The binder covered a patch of β-strands on the probable chemoreceptor glutamine deamidase CheD from Pseudomonadota, together with the neighbouring start of the target's chain. This surface offered aromatic and aliphatic side chains interspersed with charged ones.

The target sequence was: MTRLKDLMDIFLQPGELFVGDAAFQIRTILGSCVSITLWHPQACVGGMSHFLLPTRTEPVAAQVLDGRYGDEALRWMMKDLKAAGINPRQCQAKIFGGGNMFPDQMRASAITVGQRNGEAARLMLQNQGIEVLSESLFGVGHRQIIFNVSNGDVWSRQIRPSQLEVAAEIAAERCSS

The starting design, a helical minibinder of 63 residues, was: MDEFEEMFQKMNSKEFKEYLDKLSFDDIIEAYELLKEYKEKTKNKKYKKKFSELIDIIREAYQ

A model of the two together, with the target as the first chain:
Amino acid sequence: MTRLKDLMDIFLQPGELFVGDAAFQIRTILGSCVSITLWHPQACVGGMSHFLLPTRTEPVAAQVLDGRYGDEALRWMMKDLKAAGINPRQCQAKIFGGGNMFPDQMRASAITVGQRNGEAARLMLQNQGIEVLSESLFGVGHRQIIFNVSNGDVWSRQIRPSQLEVAAEIAAERCSS
Amino acid sequence: MDEFEEMFQKMNSKEFKEYLDKLSFDDIIEAYELLKEYKEKTKNKKYKKKFSELIDIIREAYQ
């Protein structure tokens, strides 16, 4: 059995994604951002993304994909899976993130960036015909995510933010565009 | 004999949750992997059931 400590460690910054085989574990930390994991259960090949916004606000003529946008991150992961000989529609998906770092300041009628990201992930996977096995979305605080590609396990822990983490998340959200 | 295996054999669910509360996230996942190994290895039906119960606690909380 492959132990967590025996795997090659990939840490995703916002806007990054990675597709790898059973030698890898993929980690990230999510505030209002969302990760999609895709895993092929026979090949033990999979990927994870860390996207910030559902889609671009302006059309782009170039074919360069940008992992900061959920629709493009999913297309990029599917492209990399196909290049590895994997049919993405045979993968199992899980969705994580979309947390609320400002629970005391949110109006009941306001849709957070996290909510938009989580709902977009659901729709994009449904539109691609990819089965979503589980979700860990929304709630208060950031998430630590660890995806073990060797067996498909995805671990998630949600932690209520410290004041320092809240300030950093506010800055990141204000810089996203 | 493995000290962790003996310790897990004796824990009830409350004691195990308190134990997990003291661990880092990586150590929680390591405990899960150890429990799976102990469950596969043991020939004792009582201990196999115990390890399954502890595994389920971790899965419910973190997967």

Every structure and every effect on binding described here was computed, and none was measured.

From the binder's third helix, Phe25, Ile29 and Tyr32 lay against the target's Trp155, as did Ile58 and Tyr62 from the fourth helix and the terminal Gln63. The binder's Asp26 formed a salt bridge with the target's Arg27, while Glu30 and Glu37 paired with the target's Arg3. Each mutant was built from, and compared with, the best design so far, called the parent sequence.

For tyrosine 62 to isoleucine, the prediction was that binding went sharply down. Tyr62 had rested on the target's Trp155 and Arg157 and made a backbone hydrogen bond with Ser156, whereas the mutant could not be placed reliably. A short, branched side chain probably could not replace the broad ring.

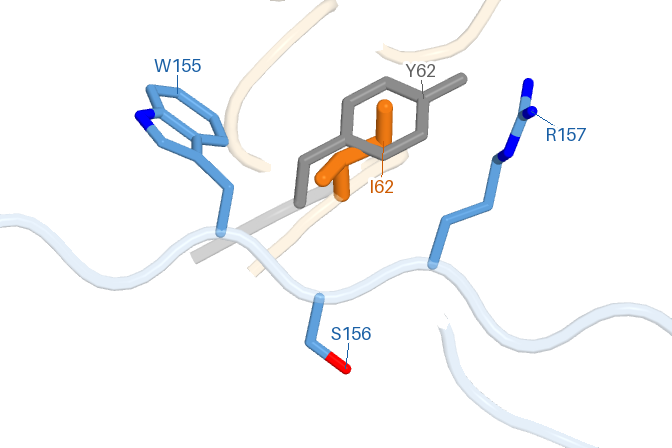
Tyrosine 62 to isoleucine is shown near Trp155, Ser156 and Arg157, with the old side chain gray, the new one orange and the target's residues blue. These views use one predicted model apiece and draw its polar contacts as dashes; a bond that most other predictions lack is treated as absent in the text.

The mutant combining glutamate 30 to glutamine with tyrosine 62 to valine was dropped, being predicted to bind far worse. No dependable complex emerged. It lacked both the charge that paired with the target's Arg3 and the ring that covered Trp155, and either loss could have mattered.

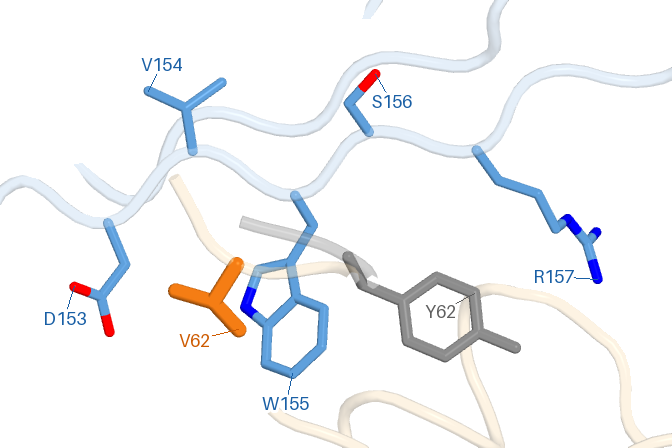
Tyrosine 62 to valine is shown beside the target's strand from Asp153 to Arg157.

Introduced together, leucine 23 to phenylalanine and glutamate 33 to aspartate lowered the predicted affinity. Position 23, in a loop, only grazed the target's Arg157 with either side chain. Glu33 had sat near the like-charged Asp153 of the target, while Asp33 lay against Met1 instead. These contacts did not explain the decline.

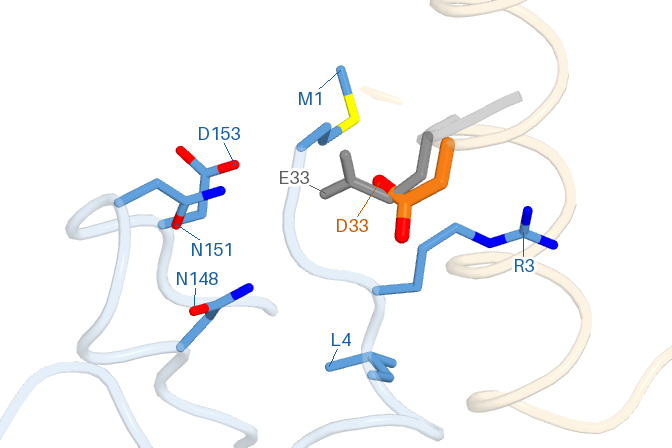
Glutamate 33 to aspartate is shown with the target's Met1, Arg3, Leu4 and Asp153.

With serine 24 to tryptophan, glutamate 30 to tyrosine and tyrosine 32 to tryptophan, computed binding fell steeply. The binding mode became uncertain. Ser24 had scarcely reached the target's Arg157, but Glu30 had paired with Arg3 and Tyr32 had met Trp155, so the added rings may have crowded the interface while costing a salt bridge.

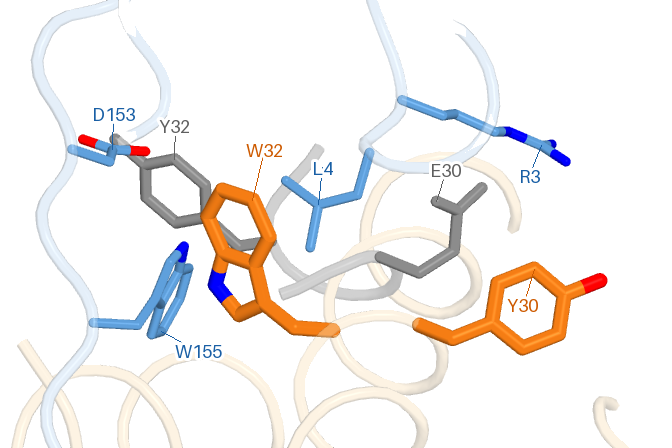
Glutamate 30 to tyrosine and tyrosine 32 to tryptophan are shown with the target's Arg3, Leu4, Asp153 and Trp155.

The mutant carrying isoleucine 29 to phenylalanine, glutamate 30 to aspartate and glutamate 37 to tyrosine was also discarded as a much poorer predicted binder. Its position on the target was unresolved. Ile29 had fitted among the target's Leu4, Ile146 and Trp155, where a ring might have been too large. Meanwhile, one acidic partner of Arg3 was shortened and the other removed.

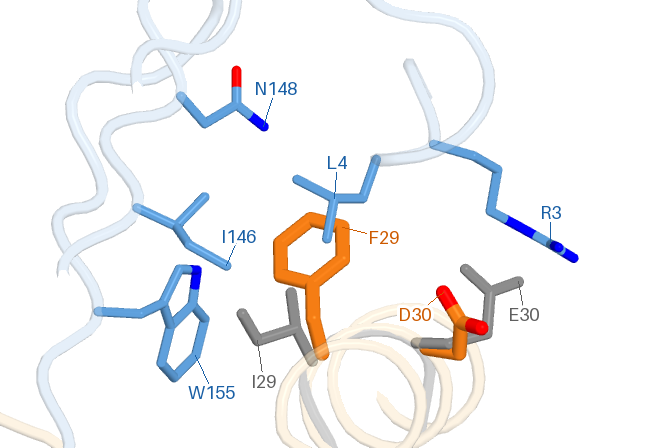
Isoleucine 29 to phenylalanine and glutamate 30 to aspartate are laid onto the parent's pose near the target's Arg3, Leu4, Ile146 and Trp155.

Leucine 23 to isoleucine, glutamate 30 to threonine and glutamate 33 to isoleucine together gave a severely compromised predicted affinity. No trustworthy arrangement was found. Removing the charge near the target's Asp153 might have relieved repulsion, but the bridge from Glu30 to Arg3 went too. Threonine and isoleucine, being β-branched, also suit a helix less well than glutamate does.

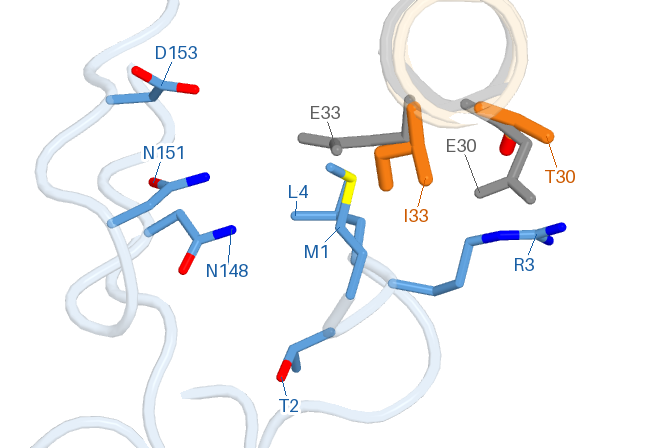
Glutamate 33 to isoleucine and glutamate 30 to threonine are laid onto the parent's pose near the target's Met1, Arg3, Leu4 and Asp153.

For leucine 23 to tyrosine with tyrosine 32 to valine, modelled binding was far down. The mutant found no well-defined seat. Because Leu23 had been marginal to the interface, the lost contact between Tyr32 and the target's Trp155 was a plausible cause, although the pair was not separated.

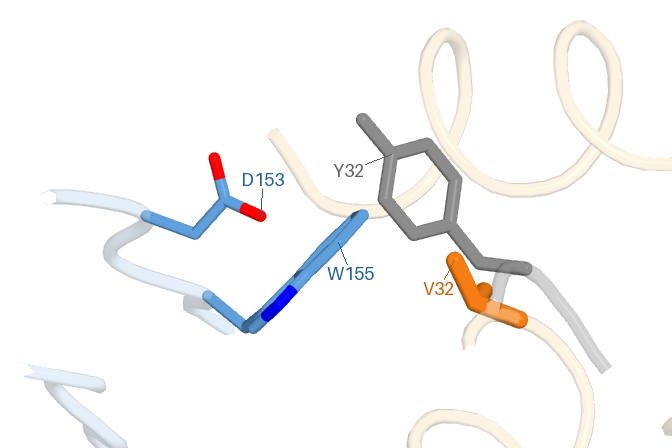
Tyrosine 32 to valine is shown with the target's Asp153 and Trp155.

The mutant with aspartate 26 to glutamate and glutamate 37 to methionine was set aside, its expected binding much weaker. It could not be docked with any certainty. Glutamate kept the charge that had faced the target's Arg27 but changed its reach, and neutral methionine could not form a salt bridge with Arg3.

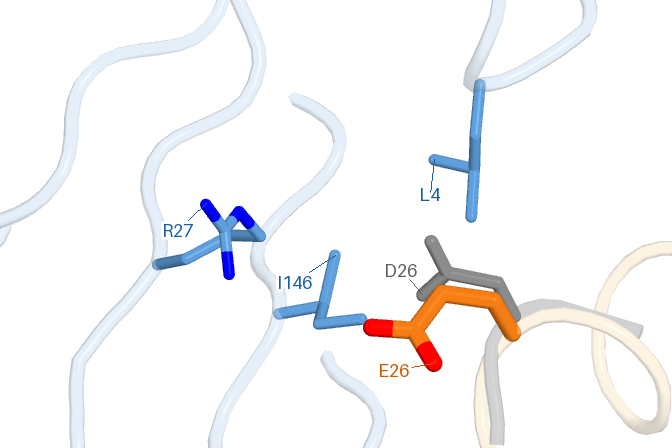
Aspartate 26 to glutamate is shown with the target's Leu4, Arg27 and Ile146.

Combining phenylalanine 25 to valine, aspartate 26 to glutamine and tyrosine 32 to arginine greatly reduced the predicted affinity. Again the complex was ill defined. Phe25 had spanned the target's Gln144, Ile146, Trp155, Ser156 and Arg157, probably too wide an area for valine. The other mutations neutralized the partner of Arg27 and put a charge where a ring had met Trp155.

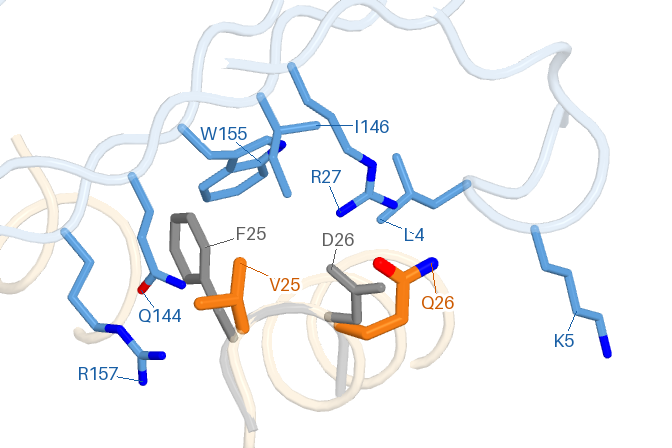
Phenylalanine 25 to valine and aspartate 26 to glutamine are laid onto the parent's pose near the target's Arg27, Gln144, Ile146, Trp155 and Arg157.

For serine 24 to aspartate, isoleucine 29 to threonine and tyrosine 32 to methionine, the computed result was a large drop in binding. No reliable structure showed the new contacts. Threonine brought a hydroxyl group to the hydrophobic patch formed by the target's Leu4, Ile146 and Trp155, and methionine removed a ring beside it; both may have loosened the packing.

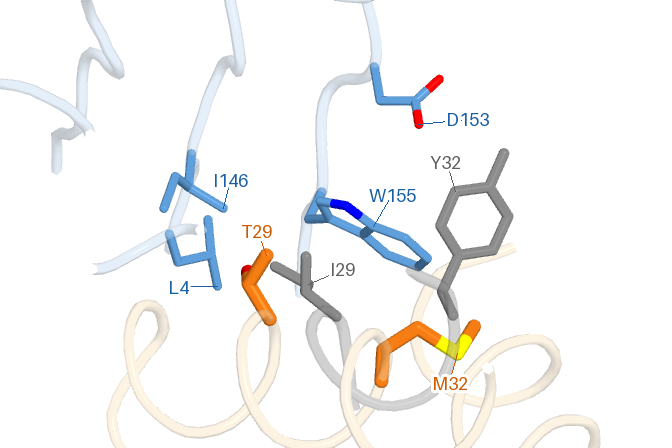
Isoleucine 29 to threonine and tyrosine 32 to methionine are shown with the target's Leu4, Ile146, Asp153 and Trp155.

The phenylalanine 4 to lysine mutant was kept, as it was predicted to bind better, and became the parent sequence. Neither side chain, in the binder's first helix, made lasting contact with the target. The interface therefore offered no explanation, and any benefit was presumably indirect.

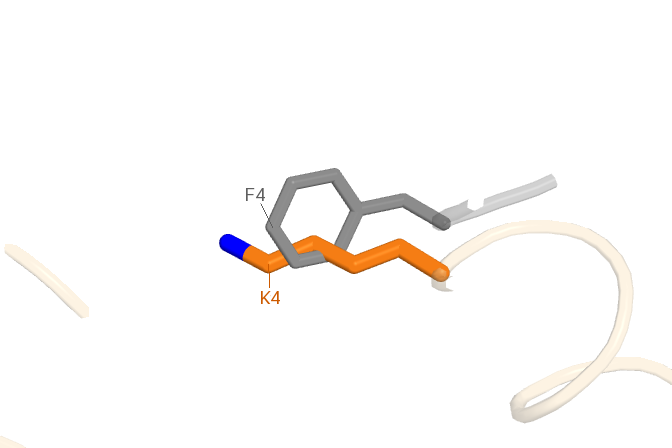
Phenylalanine 4 to lysine is shown, with no target residue near enough to be drawn.

Introduced into this new parent, phenylalanine 25 to glutamine badly compromised the predicted affinity. Gln25 still touched the target's Gln144 and Ile146, and even hydrogen-bonded to the backbone of Gln144, but it no longer met Trp155, Ser156 or Arg157. The binder's Ile29 also lost Ile146, although Leu23 gained a backbone hydrogen bond to Arg157. The new polar contacts apparently could not repay the lost hydrophobic packing.

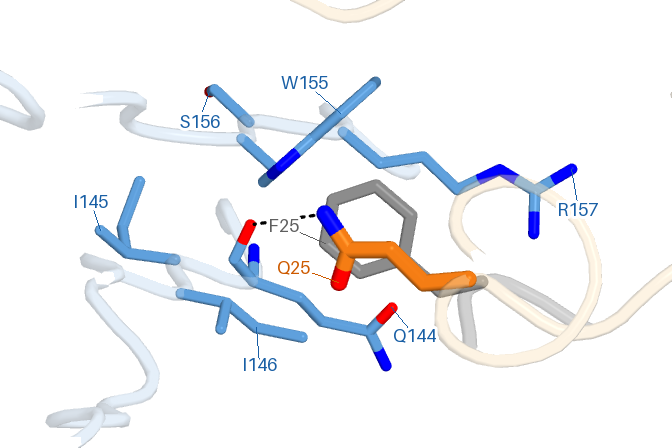
Phenylalanine 25 to glutamine is shown with the target's Gln144, Ile146, Trp155 and Arg157.

For isoleucine 28 to leucine with lysine 36 to methionine, predicted binding was up, and both mutations entered the parent sequence. Lys36 had touched the target's Met1 in the starting design but held no stable contact in the parent, whereas Met36 settled against it. Leu28 gave up a faint contact with Arg157. Elsewhere, the binder's Glu33 left the like-charged Asp153, met Met1 and hydrogen-bonded to the backbone of Leu4, while the backbone of Leu23 bonded to Arg157. Nonpolar packing between the methionines may have helped secure the start of the target's chain, though neither mutation was tested alone.

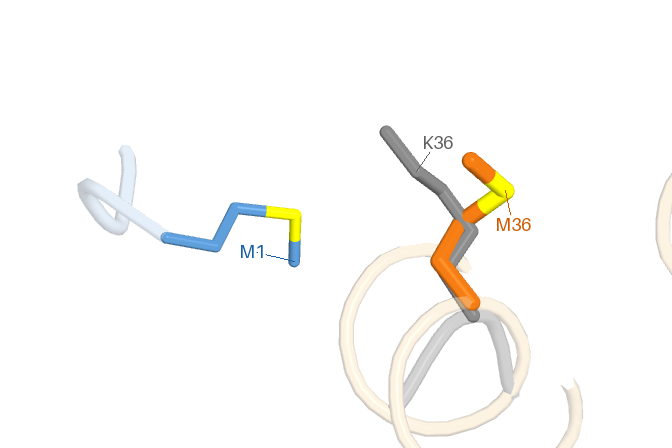
Lysine 36 to methionine is shown with the target's Met1.

The aspartate 26 to lysine mutant was dropped for weaker predicted binding. Lys26 found a salt bridge with the target's Asp9 and lay against Ile146, but it also put a positive charge beside Arg27, the former partner of Asp26. Exchanging that attraction for repulsion seemed to outweigh the new contacts.

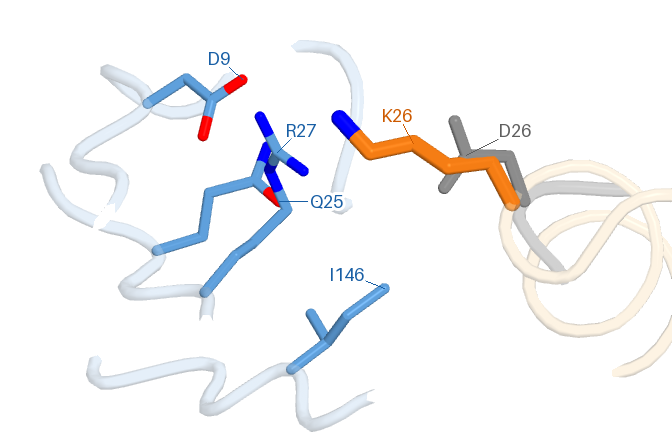
Aspartate 26 to lysine is shown with the target's Asp9, Gln25, Arg27 and Ile146.

Phenylalanine 25 to glutamine together with isoleucine 29 to aspartate left the expected affinity far lower. No convincing complex formed in the model. Both original residues had covered the target's Ile146 and Trp155. Glutamine had already been unfavorable alone, and burying an aspartate beside it would probably have added a desolvation penalty.

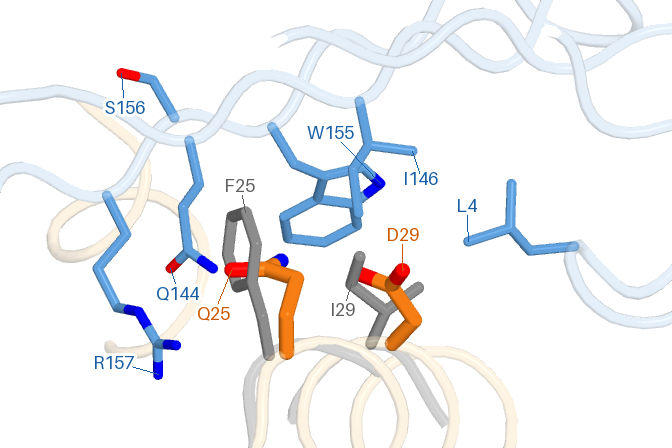
Phenylalanine 25 to glutamine and isoleucine 29 to aspartate are laid onto the parent's pose near the target's Leu4, Ile146 and Trp155.

With phenylalanine 25 to leucine, leucine 28 to isoleucine and isoleucine 58 to alanine, computed binding rose, and this mutant became the parent sequence. Leu25 retained the target's Gln144, Ile146, Trp155 and Arg157, giving up only Ser156. The restored Ile28 brushed Arg157, and Ala58 kept only a slight contact with Trp155. Asp21, in the binder's second helix, gained a salt bridge and a backbone hydrogen bond with Arg157. Smaller side chains at 25 and 58 may have let the binder reseat itself, but no single mutation could be credited.

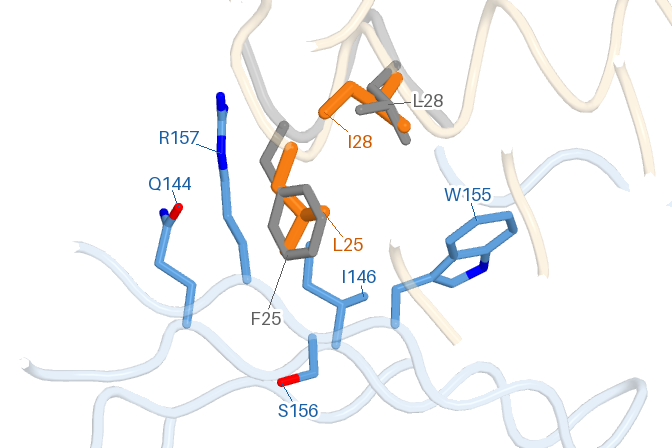
Phenylalanine 25 to leucine and leucine 28 to isoleucine are shown with the target's Gln144, Ile146, Trp155, Ser156 and Arg157.

The tyrosine 62 to valine mutant was rejected, with much worse predicted binding. Val62 touched the target's Asp153 and Trp155 but lost Arg157 and the backbone hydrogen bond with Ser156. The binder's Asp21 also lost its salt bridge, and Gln63 came away from Asp153 and Trp155. As with isoleucine earlier, the result suggested that the tyrosine ring helped hold the binder's end against the strand.

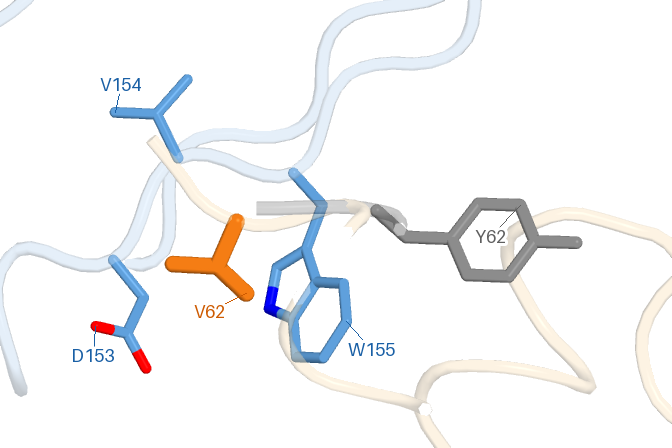
Tyrosine 62 to valine is shown near the target's Asp153, Val154 and Trp155, with the parent laid onto the mutant's pose.

Introduced as a pair, tyrosine 32 to glutamine and glutamate 37 to lysine strongly impaired the predicted affinity. Gln32 still met the target's Trp155, though without an aromatic surface. Lys37 replaced the salt bridge to Arg3 with like charges in close proximity, and the binder's Glu33 lost Met1. Repulsion was a likely contributor, but its share could not be isolated.

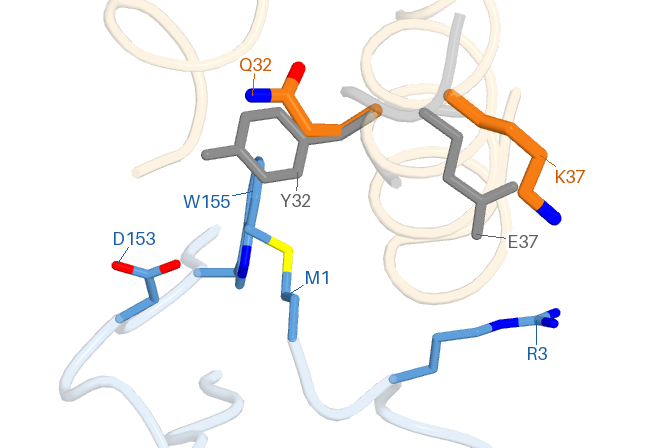
Tyrosine 32 to glutamine and glutamate 37 to lysine are shown with the target's Met1, Arg3, Asp153 and Trp155.

The best design differed from the start by phenylalanine 4 to lysine, phenylalanine 25 to leucine, lysine 36 to methionine and isoleucine 58 to alanine. It was predicted to bind far better than the starting design, with a confidently modelled interface.

Its sequence was: MDEKEEMFQKMNSKEFKEYLDKLSLDDIIEAYELLMEYKEKTKNKKYKKKFSELIDIAREAYQ

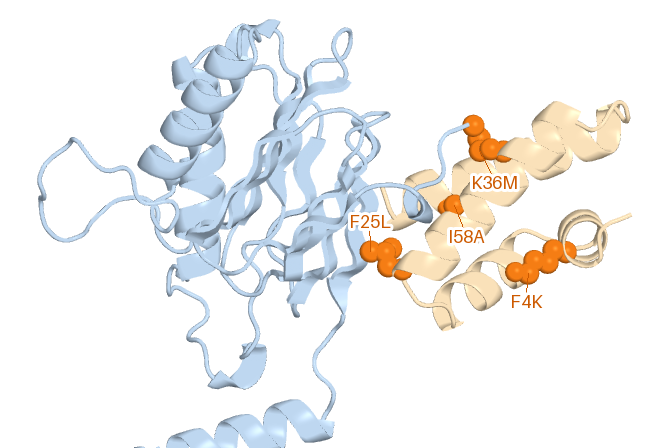
The final complex is shown with the target pale blue, the binder pale orange and the side chains that differ from the start as orange spheres.

The predictions favored a hydrophobic cover over the target's Trp155 and Ile146, supplied by leucine or phenylalanine at binder position 25, isoleucine at 29 and tyrosines at 32 and 62. Alanine was tolerated at 58 in the company of Leu25. Around this core they favored acidic residues facing the target's arginines, with Asp21 at Arg157, Asp26 at Arg27 and Glu37 at Arg3, while Met36 and Glu33 held the start of the target's chain. Every mutant that replaced Glu30 fared poorly, although that residue was not among the final contacts.

The changes to avoid, by these predictions, were polar side chains at 25 and 29, small branched ones at 62, and positive charges opposite the arginines. The evidence was most direct at positions 25, 26 and 62, where single mutations were tested; the other interface preferences were inferred from contacts and combined mutations.